Q: The target is a META domain-containing protein from Moraxellaceae: MKHYWVWMLLPFCLWSCSTERTLTVKKPIPSAVPPVKARVMQVGEPTTTSEIKVYGYIPDSFENSAWQFMQVNGHRLATGDLAPVIRFTYGQLSGTTGCNVYNARYHRDGLWLNVFALKMGIQPCDSLLEQQMLIHTAISQVRSVRIIQSNNYLALLDANNKLLAELKPVKVKEGS

The starting nanobody is: EVQLVESGGGLVQAGGSLRLSCVASGITIKGRFMAWYRQPPGNERDWVATIARDKTLYADSVKGRFTVSRDNAKNTLYLQMNSLEPEDTATYYCWDLEYDIWGQGTLVTVSS

The predicted pose of the binder on its target:
Amino acid sequence: MKHYWVWMLLPFCLWSCSTERTLTVKKPIPSAVPPVKARVMQVGEPTTTSEIKVYGYIPDSFENSAWQFMQVNGHRLATGDLAPVIRFTYGQLSGTTGCNVYNARYHRDGLWLNVFALKMGIQPCDSLLEQQMLIHTAISQVRSVRIIQSNNYLALLDANNKLLAELKPVKVKEGS
Amino acid sequence: EVQLVESGGGLVQAGGSLRLSCVASGITIKGRFMAWYRQPPGNERDWVATIARDKTLYADSVKGRFTVSRDNAKNTLYLQMNSLEPEDTATYYCWDLEYDIWGQGTLVTVSS
């Protein structure tokens, strides 16, 4: 553990990796941010680009919220018992890929989201392996979040403001 | 001790090809969830490709040009890069999910 830390941090942190990432995502986005243009991919259709209207803020309720992944990079994901989910809880995130559980830490500053210390289970995922790979990719690339005005879905965006994932809110309670 | 060591980077002209290697020690790579990332100069580290068992997944920007594979006998992960473009210029890293370890990286420069 000590050896990999020194090796990993010294070459990259002193030179470019941490400094460049930090500078890119540090600035808070003003509450009145214009609509973000995002690329939307659909199964069986040519890749298209469309504008998605989003709020310029994230409500405080985000810090205790749960969401179901509906798509990642244009791939529809499982529903029902195998649905991949993510829960945000005051700097901790956790969930399932439908196959393995995962957890990480996060720091949010306005619309900006920094996720780190990701741990994910390694059980074999037969038919859900691609879904697990997609979830890992989205979590590791996310740099900001938005709430989509039309449906209140959560959008995860990468460092270039490209759409990584769309997630629907998970209802905690419904009358039986 | 688990280690990953990348090699095969260098200067190549646009349209050219290059094969990167990631030699693992302390683990057997067969079946493992591993990935390639790249960090362009002055930018954040970007995901390139993932392999787990027989499944592979590619970033849109490299799909059809790059191929990830492994040679279990040599305990080595490969990234075959074809039709290289100047925007592929970056330091390339391999990564392992279970141990959350990275190699030191290998620099690829694509000139026009």

A: Every structure and every effect on binding here is a computer model's prediction, not a measurement.

Q: Numbering each chain sequentially, what do I51P and L97I do?

A: Binder Ile51 in CDR2 grazes target Met133, while Leu97 in CDR3 brushes target Met120 and His136. The pair brings a large predicted loss, with no reliable placement on the target. Proline may distort the backbone, but the two effects cannot be separated.

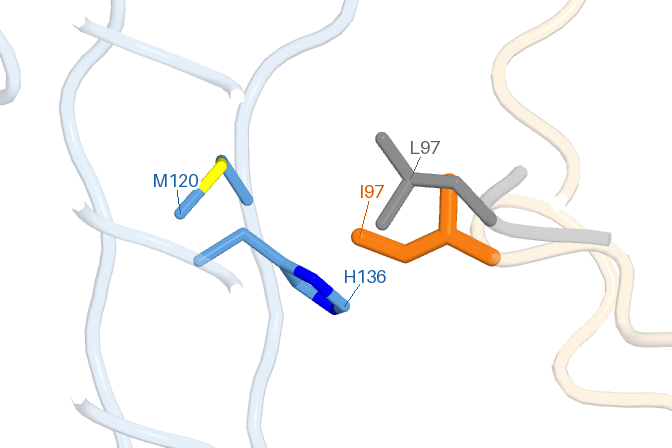
L97I near target Met120 and His136, overlaid on the earlier pose, with the old side chain gray, the new one orange and target residues blue. The close-ups each come from a single predicted structure, whose polar contacts are dashed; the text goes by what most predictions agree on, which may be fewer bonds.

Q: What about F33I in CDR1?

A: Binder Phe33 rests against Met133 and His136 on a target helix. The substitution is predicted to diminish binding sharply. The complex becomes uncertain; perhaps this surface needs a broad aromatic ring.

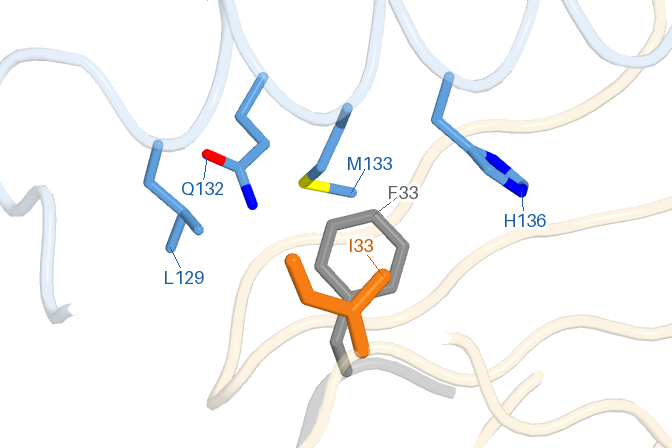
F33I beside target Leu129, Gln132, Met133 and His136.

Q: And K55T with E98W?

A: Binder Lys55 in CDR2 lies against target Leu129 and Met133, and Glu98 in CDR3 meets target Ile122. The predicted effect is strongly negative. No dependable structure shows whether shortening one side chain or enlarging the other is responsible.

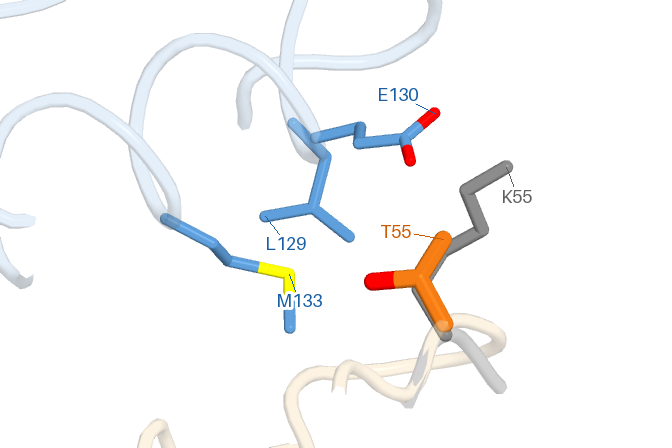
K55T on the earlier pose, near target Leu129, Glu130 and Met133.

Q: How do A52G and L57I fare?

A: In CDR2, Ala52 touches target Leu129, while Leu57 covers target Glu130, Met133 and Leu134. A large predicted loss follows, leaving the binder's position unresolved. Glycine may loosen the loop, though neither substitution is isolated.

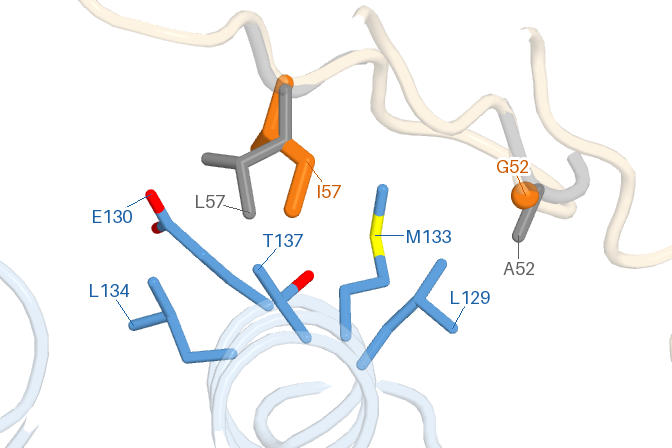
L57I and A52G on the earlier pose, with target Leu129, Glu130, Met133 and Leu134.

Q: What happens with F33W, D54E and L97I?

A: Binder Phe33 contacts target Met133 and His136, Asp54 in CDR2 has no steady partner, and binder Leu97 skims target Met120 and His136. This step is predicted to boost binding, and all three substitutions carry forward.

The new Trp33 also reaches target Met120 and Gln132, binder Ile97 settles against target His136, and binder Glu54 stays free. The pose shifts, breaking binder Arg53's salt bridge to target Asp126. Broader packing along the helix plausibly outweighs that cost.

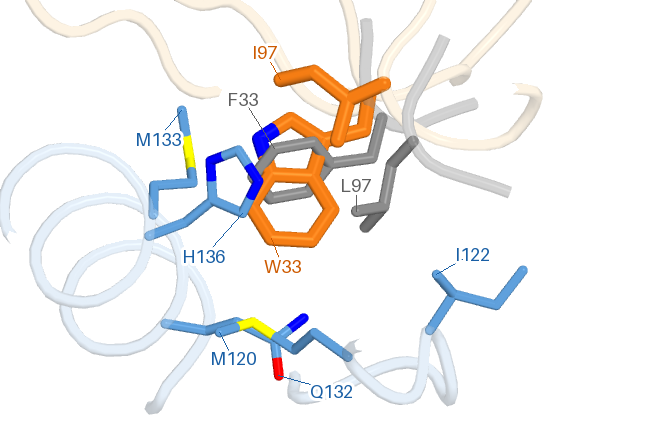
F33W and L97I among target Met120, Ile122, Gln132, Met133 and His136.

Q: From there, what do T28I and I97D do?

A: Thr28 in CDR1 makes no lasting contact, whereas binder Ile97 leans on target His136. The predicted loss is large, and no convincing pose emerges. Putting a charge at a hydrophobic contact is a likely cause.

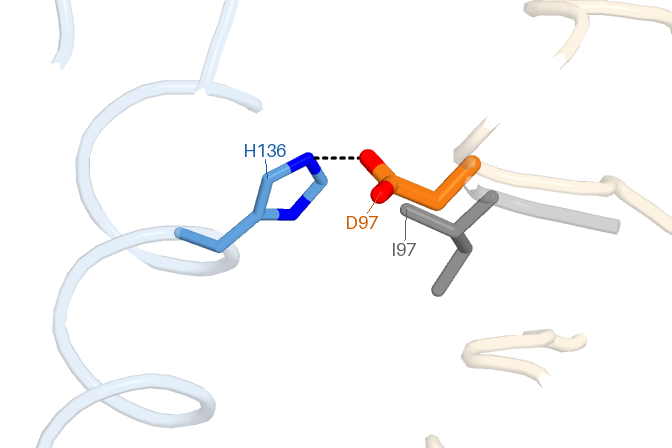
I97D next to target His136.

Q: And A52I alone?

A: Binder Ala52 now sits against target Leu129 and Met133. Isoleucine is predicted to diminish binding greatly. The binder cannot be placed reliably, which suggests too little room for a branched side chain, even beside hydrophobic partners.

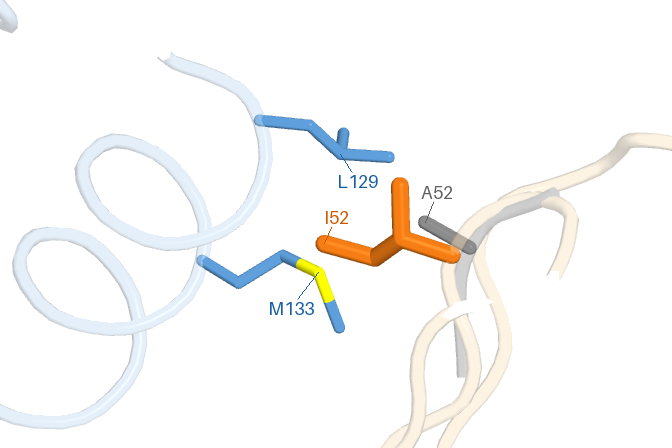
A52I on the earlier pose, beside target Leu129 and Met133.

Q: What about A52T with E54S?

A: Binder Ala52 has those same partners, and binder Glu54 has no steady one. The predicted effect is strongly negative, with the arrangement uncertain. Crowding at position 52 would fit again, although E54S may contribute.

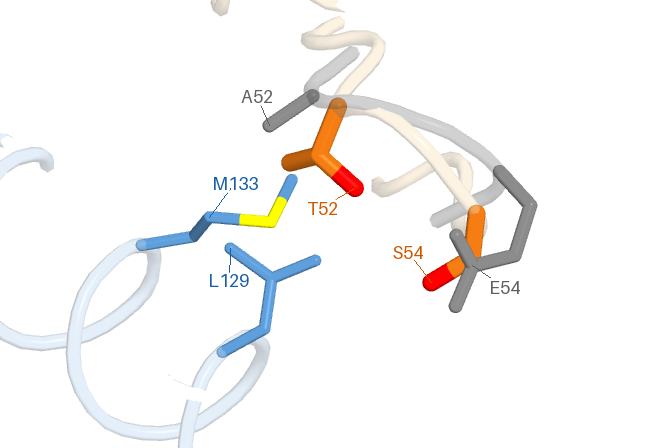
A52T and E54S on the earlier pose, with target Leu129 and Met133.

Q: How does the combination W33F, K55Y and I97A do?

A: Binder Trp33 spans target Met120, Gln132, Met133 and His136. Binder Lys55 meets target Leu129 and Met133, and binder Ile97 meets target His136. Replacing them gives a large predicted loss and no trustworthy pose. Shrinking both His136 partners may remove packing, while tyrosine's share is unknown.

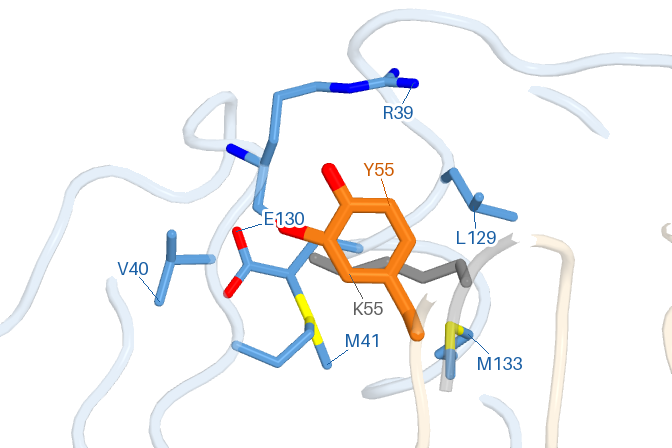
K55Y with target Arg39, Val40, Met41, Leu129, Glu130 and Met133.

Q: What comes of T56A and Y99Q?

A: Thr56 in CDR2 only grazes target Met133, and Tyr99 in CDR3 has no stable contact. The result is a large predicted gain, making this the best design so far.

Binder Ala56 still just grazes its partner, and binder Gln99 remains unengaged. As the pose shifts, binder Trp33 leaves target Met120 and binder Ala52 leaves target Leu129. These contacts do not explain the improvement.

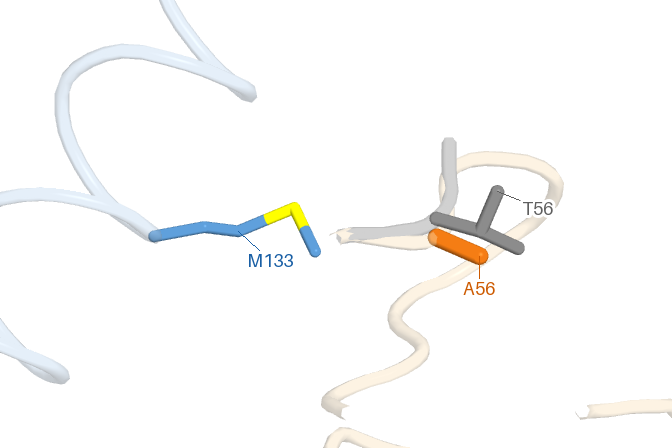
T56A beside target Met133.

Q: What does L57I do by itself?

A: Binder Leu57 lies across Glu130, Met133 and Leu134 of the target helix. The predicted effect is positive, so the substitution is kept. Isoleucine holds the same partners in a shifted pose, and its branching may fit them better. This points toward A52G as the problem in the earlier pairing, though the surrounding sequence differs.

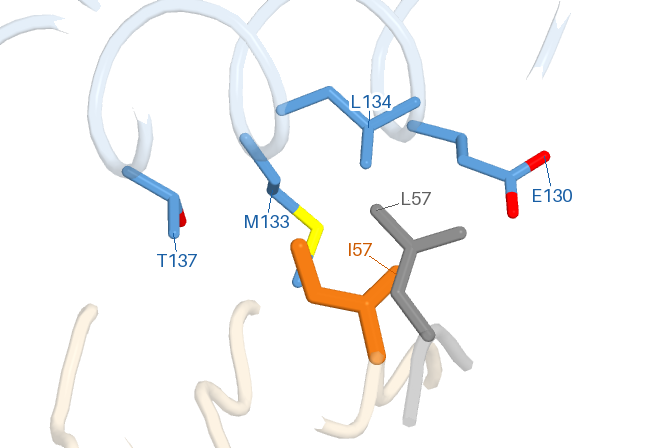
L57I with target Glu130, Met133, Leu134 and Thr137.

Q: And A56T, I57V and I97L together?

A: Binder Ala56 brushes target Met133, binder Ile57 holds the patch just described, and binder Ile97 now touches target Leu23 and His136. This step is predicted to diminish binding steeply.

The binder moves: its Val57 misses target Leu134, its Leu97 misses target Leu23, and its Trp33 loses target His136. Thinner packing is a plausible cause, but restoring threonine may also matter.

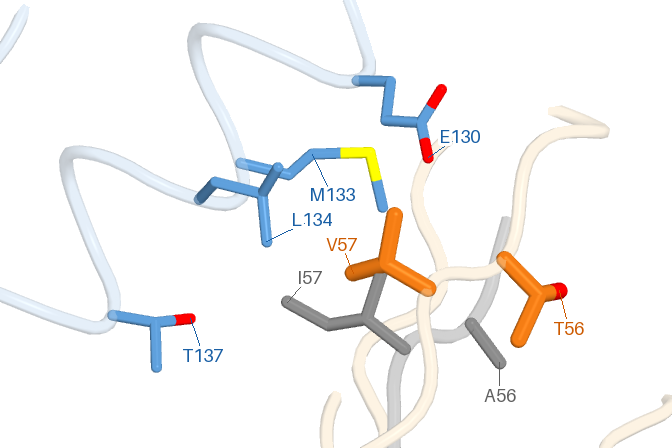
I57V and A56T near target Glu130, Met133, Leu134 and Thr137.

Q: What about W33F on its own?

A: In the best design so far, Trp33 reaches target Leu23, Ile122, Leu129, Gln132, Met133 and His136. Phenylalanine brings a large predicted loss. In the altered pose it keeps only target Met133 and His136, suggesting that tryptophan's larger ring system bridges the helix and its neighbors.

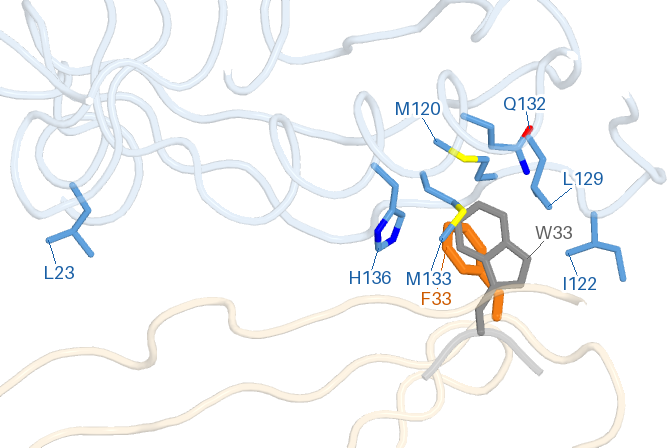
W33F among target Leu23, Ile122, Leu129, Gln132, Met133 and His136.

Q: How do I51M, A52V and R53L fare?

A: Binder Ile51 skims target Met133, and binder Ala52 presses against it. Binder Arg53 touches target Leu129 and again forms a salt bridge with target Asp126. The predicted effect is heavily negative, without a credible pose. Losing the charge pair or crowding position 52 could each account for it.

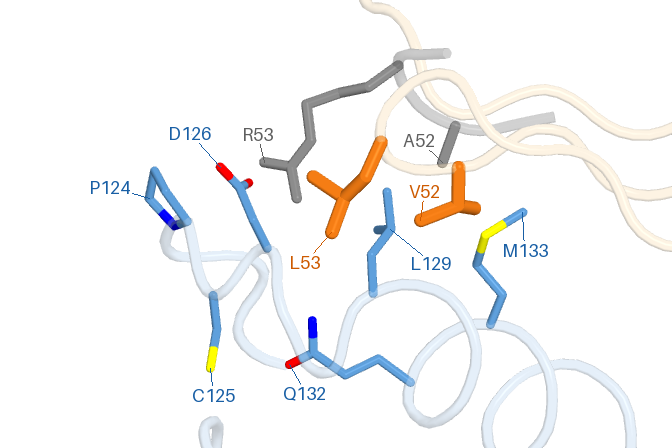
R53L and A52V on the earlier pose, near target Asp126, Leu129 and Met133.

Q: What happens with I51L and I97L?

A: Binder Ile51 lightly touches target Met133, while binder Ile97 rests on target Leu23 and His136. A large predicted loss results. Binder Leu51 keeps its faint contact, but the pose shifts, binder Leu97 switches to target Ile122, and binder Trp33 loses target Ile122 and Leu129. Side-chain shape appears to matter, since both substitutions preserve size and hydrophobicity.

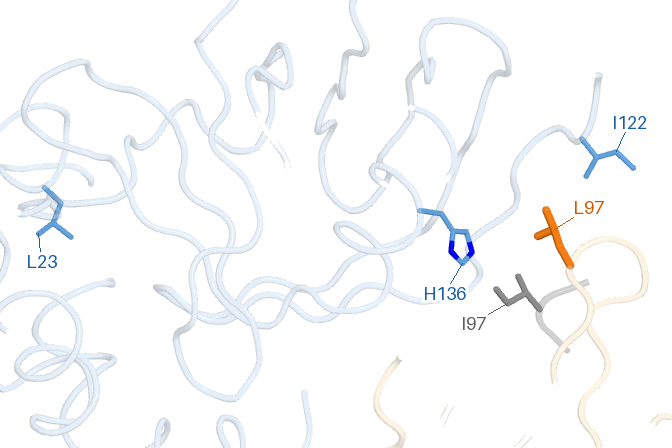
I97L with target Leu23, Ile122 and His136.

Q: And I57A with D100T?

A: Binder Ile57 covers target Glu130, Met133 and Leu134, and Asp100 in CDR3 lies against target Lys26. The pair is predicted to diminish binding severely, and the placement becomes doubtful. Alanine probably leaves the helix patch uncovered, and removing a negative charge beside lysine may add to the cost.

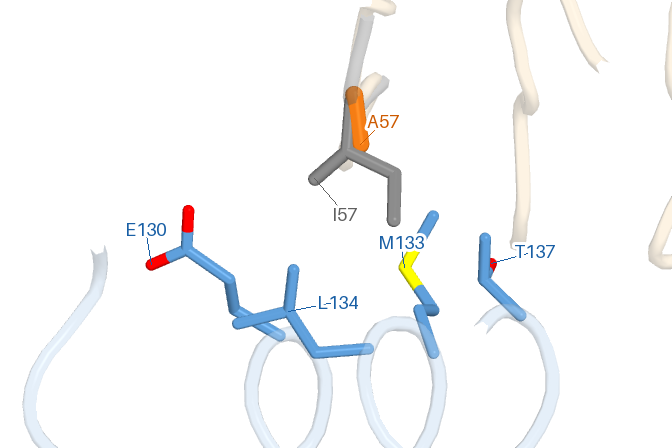
I57A on the earlier pose, beside target Glu130, Met133, Leu134 and Thr137.

Q: Which design is best overall?

A: The one carrying F33W, D54E, T56A, L57I, L97I and Y99Q, which has a confidently modelled interface and a large predicted gain over the start: EVQLVESGGGLVQAGGSLRLSCVASGITIKGRWMAWYRQPPGNERDWVATIAREKAIYADSVKGRFTVSRDNAKNTLYLQMNSLEPEDTATYYCWDIEQDIWGQGTLVTVSS

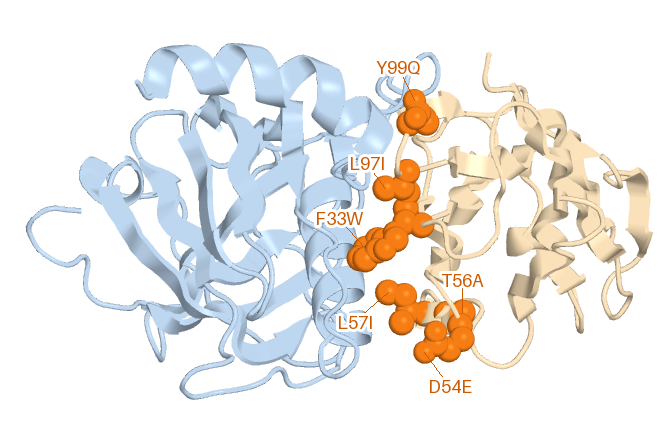
The whole final complex, with the target pale blue, the binder pale orange and side chains that differ from the start as orange spheres.

Q: What does this target want from a binder?

A: The predictions favor closely fitted hydrophobic packing on the target helix around Met133 and His136. On the binder, that means tryptophan at 33 and isoleucine at 57, each supported by a single substitution, and a small alanine at 52. Isoleucine at 97 and the Ala56 and Gln99 pair are also favored, though only on evidence from combined changes.

Around this core, the modelled binder pairs its Arg53 with target Asp126, its Glu98 with target Arg21, and its framework Glu44 with target Arg39 and Arg143. Its Trp47, Lys55 and Trp95 add packing. None of these is tested alone.

The predictions argue against smaller side chains at binder positions 33 and 57 and against branching at 52. More tentatively, they disfavor replacing Ile51 or Ile97, or stripping the binder's charged contacts.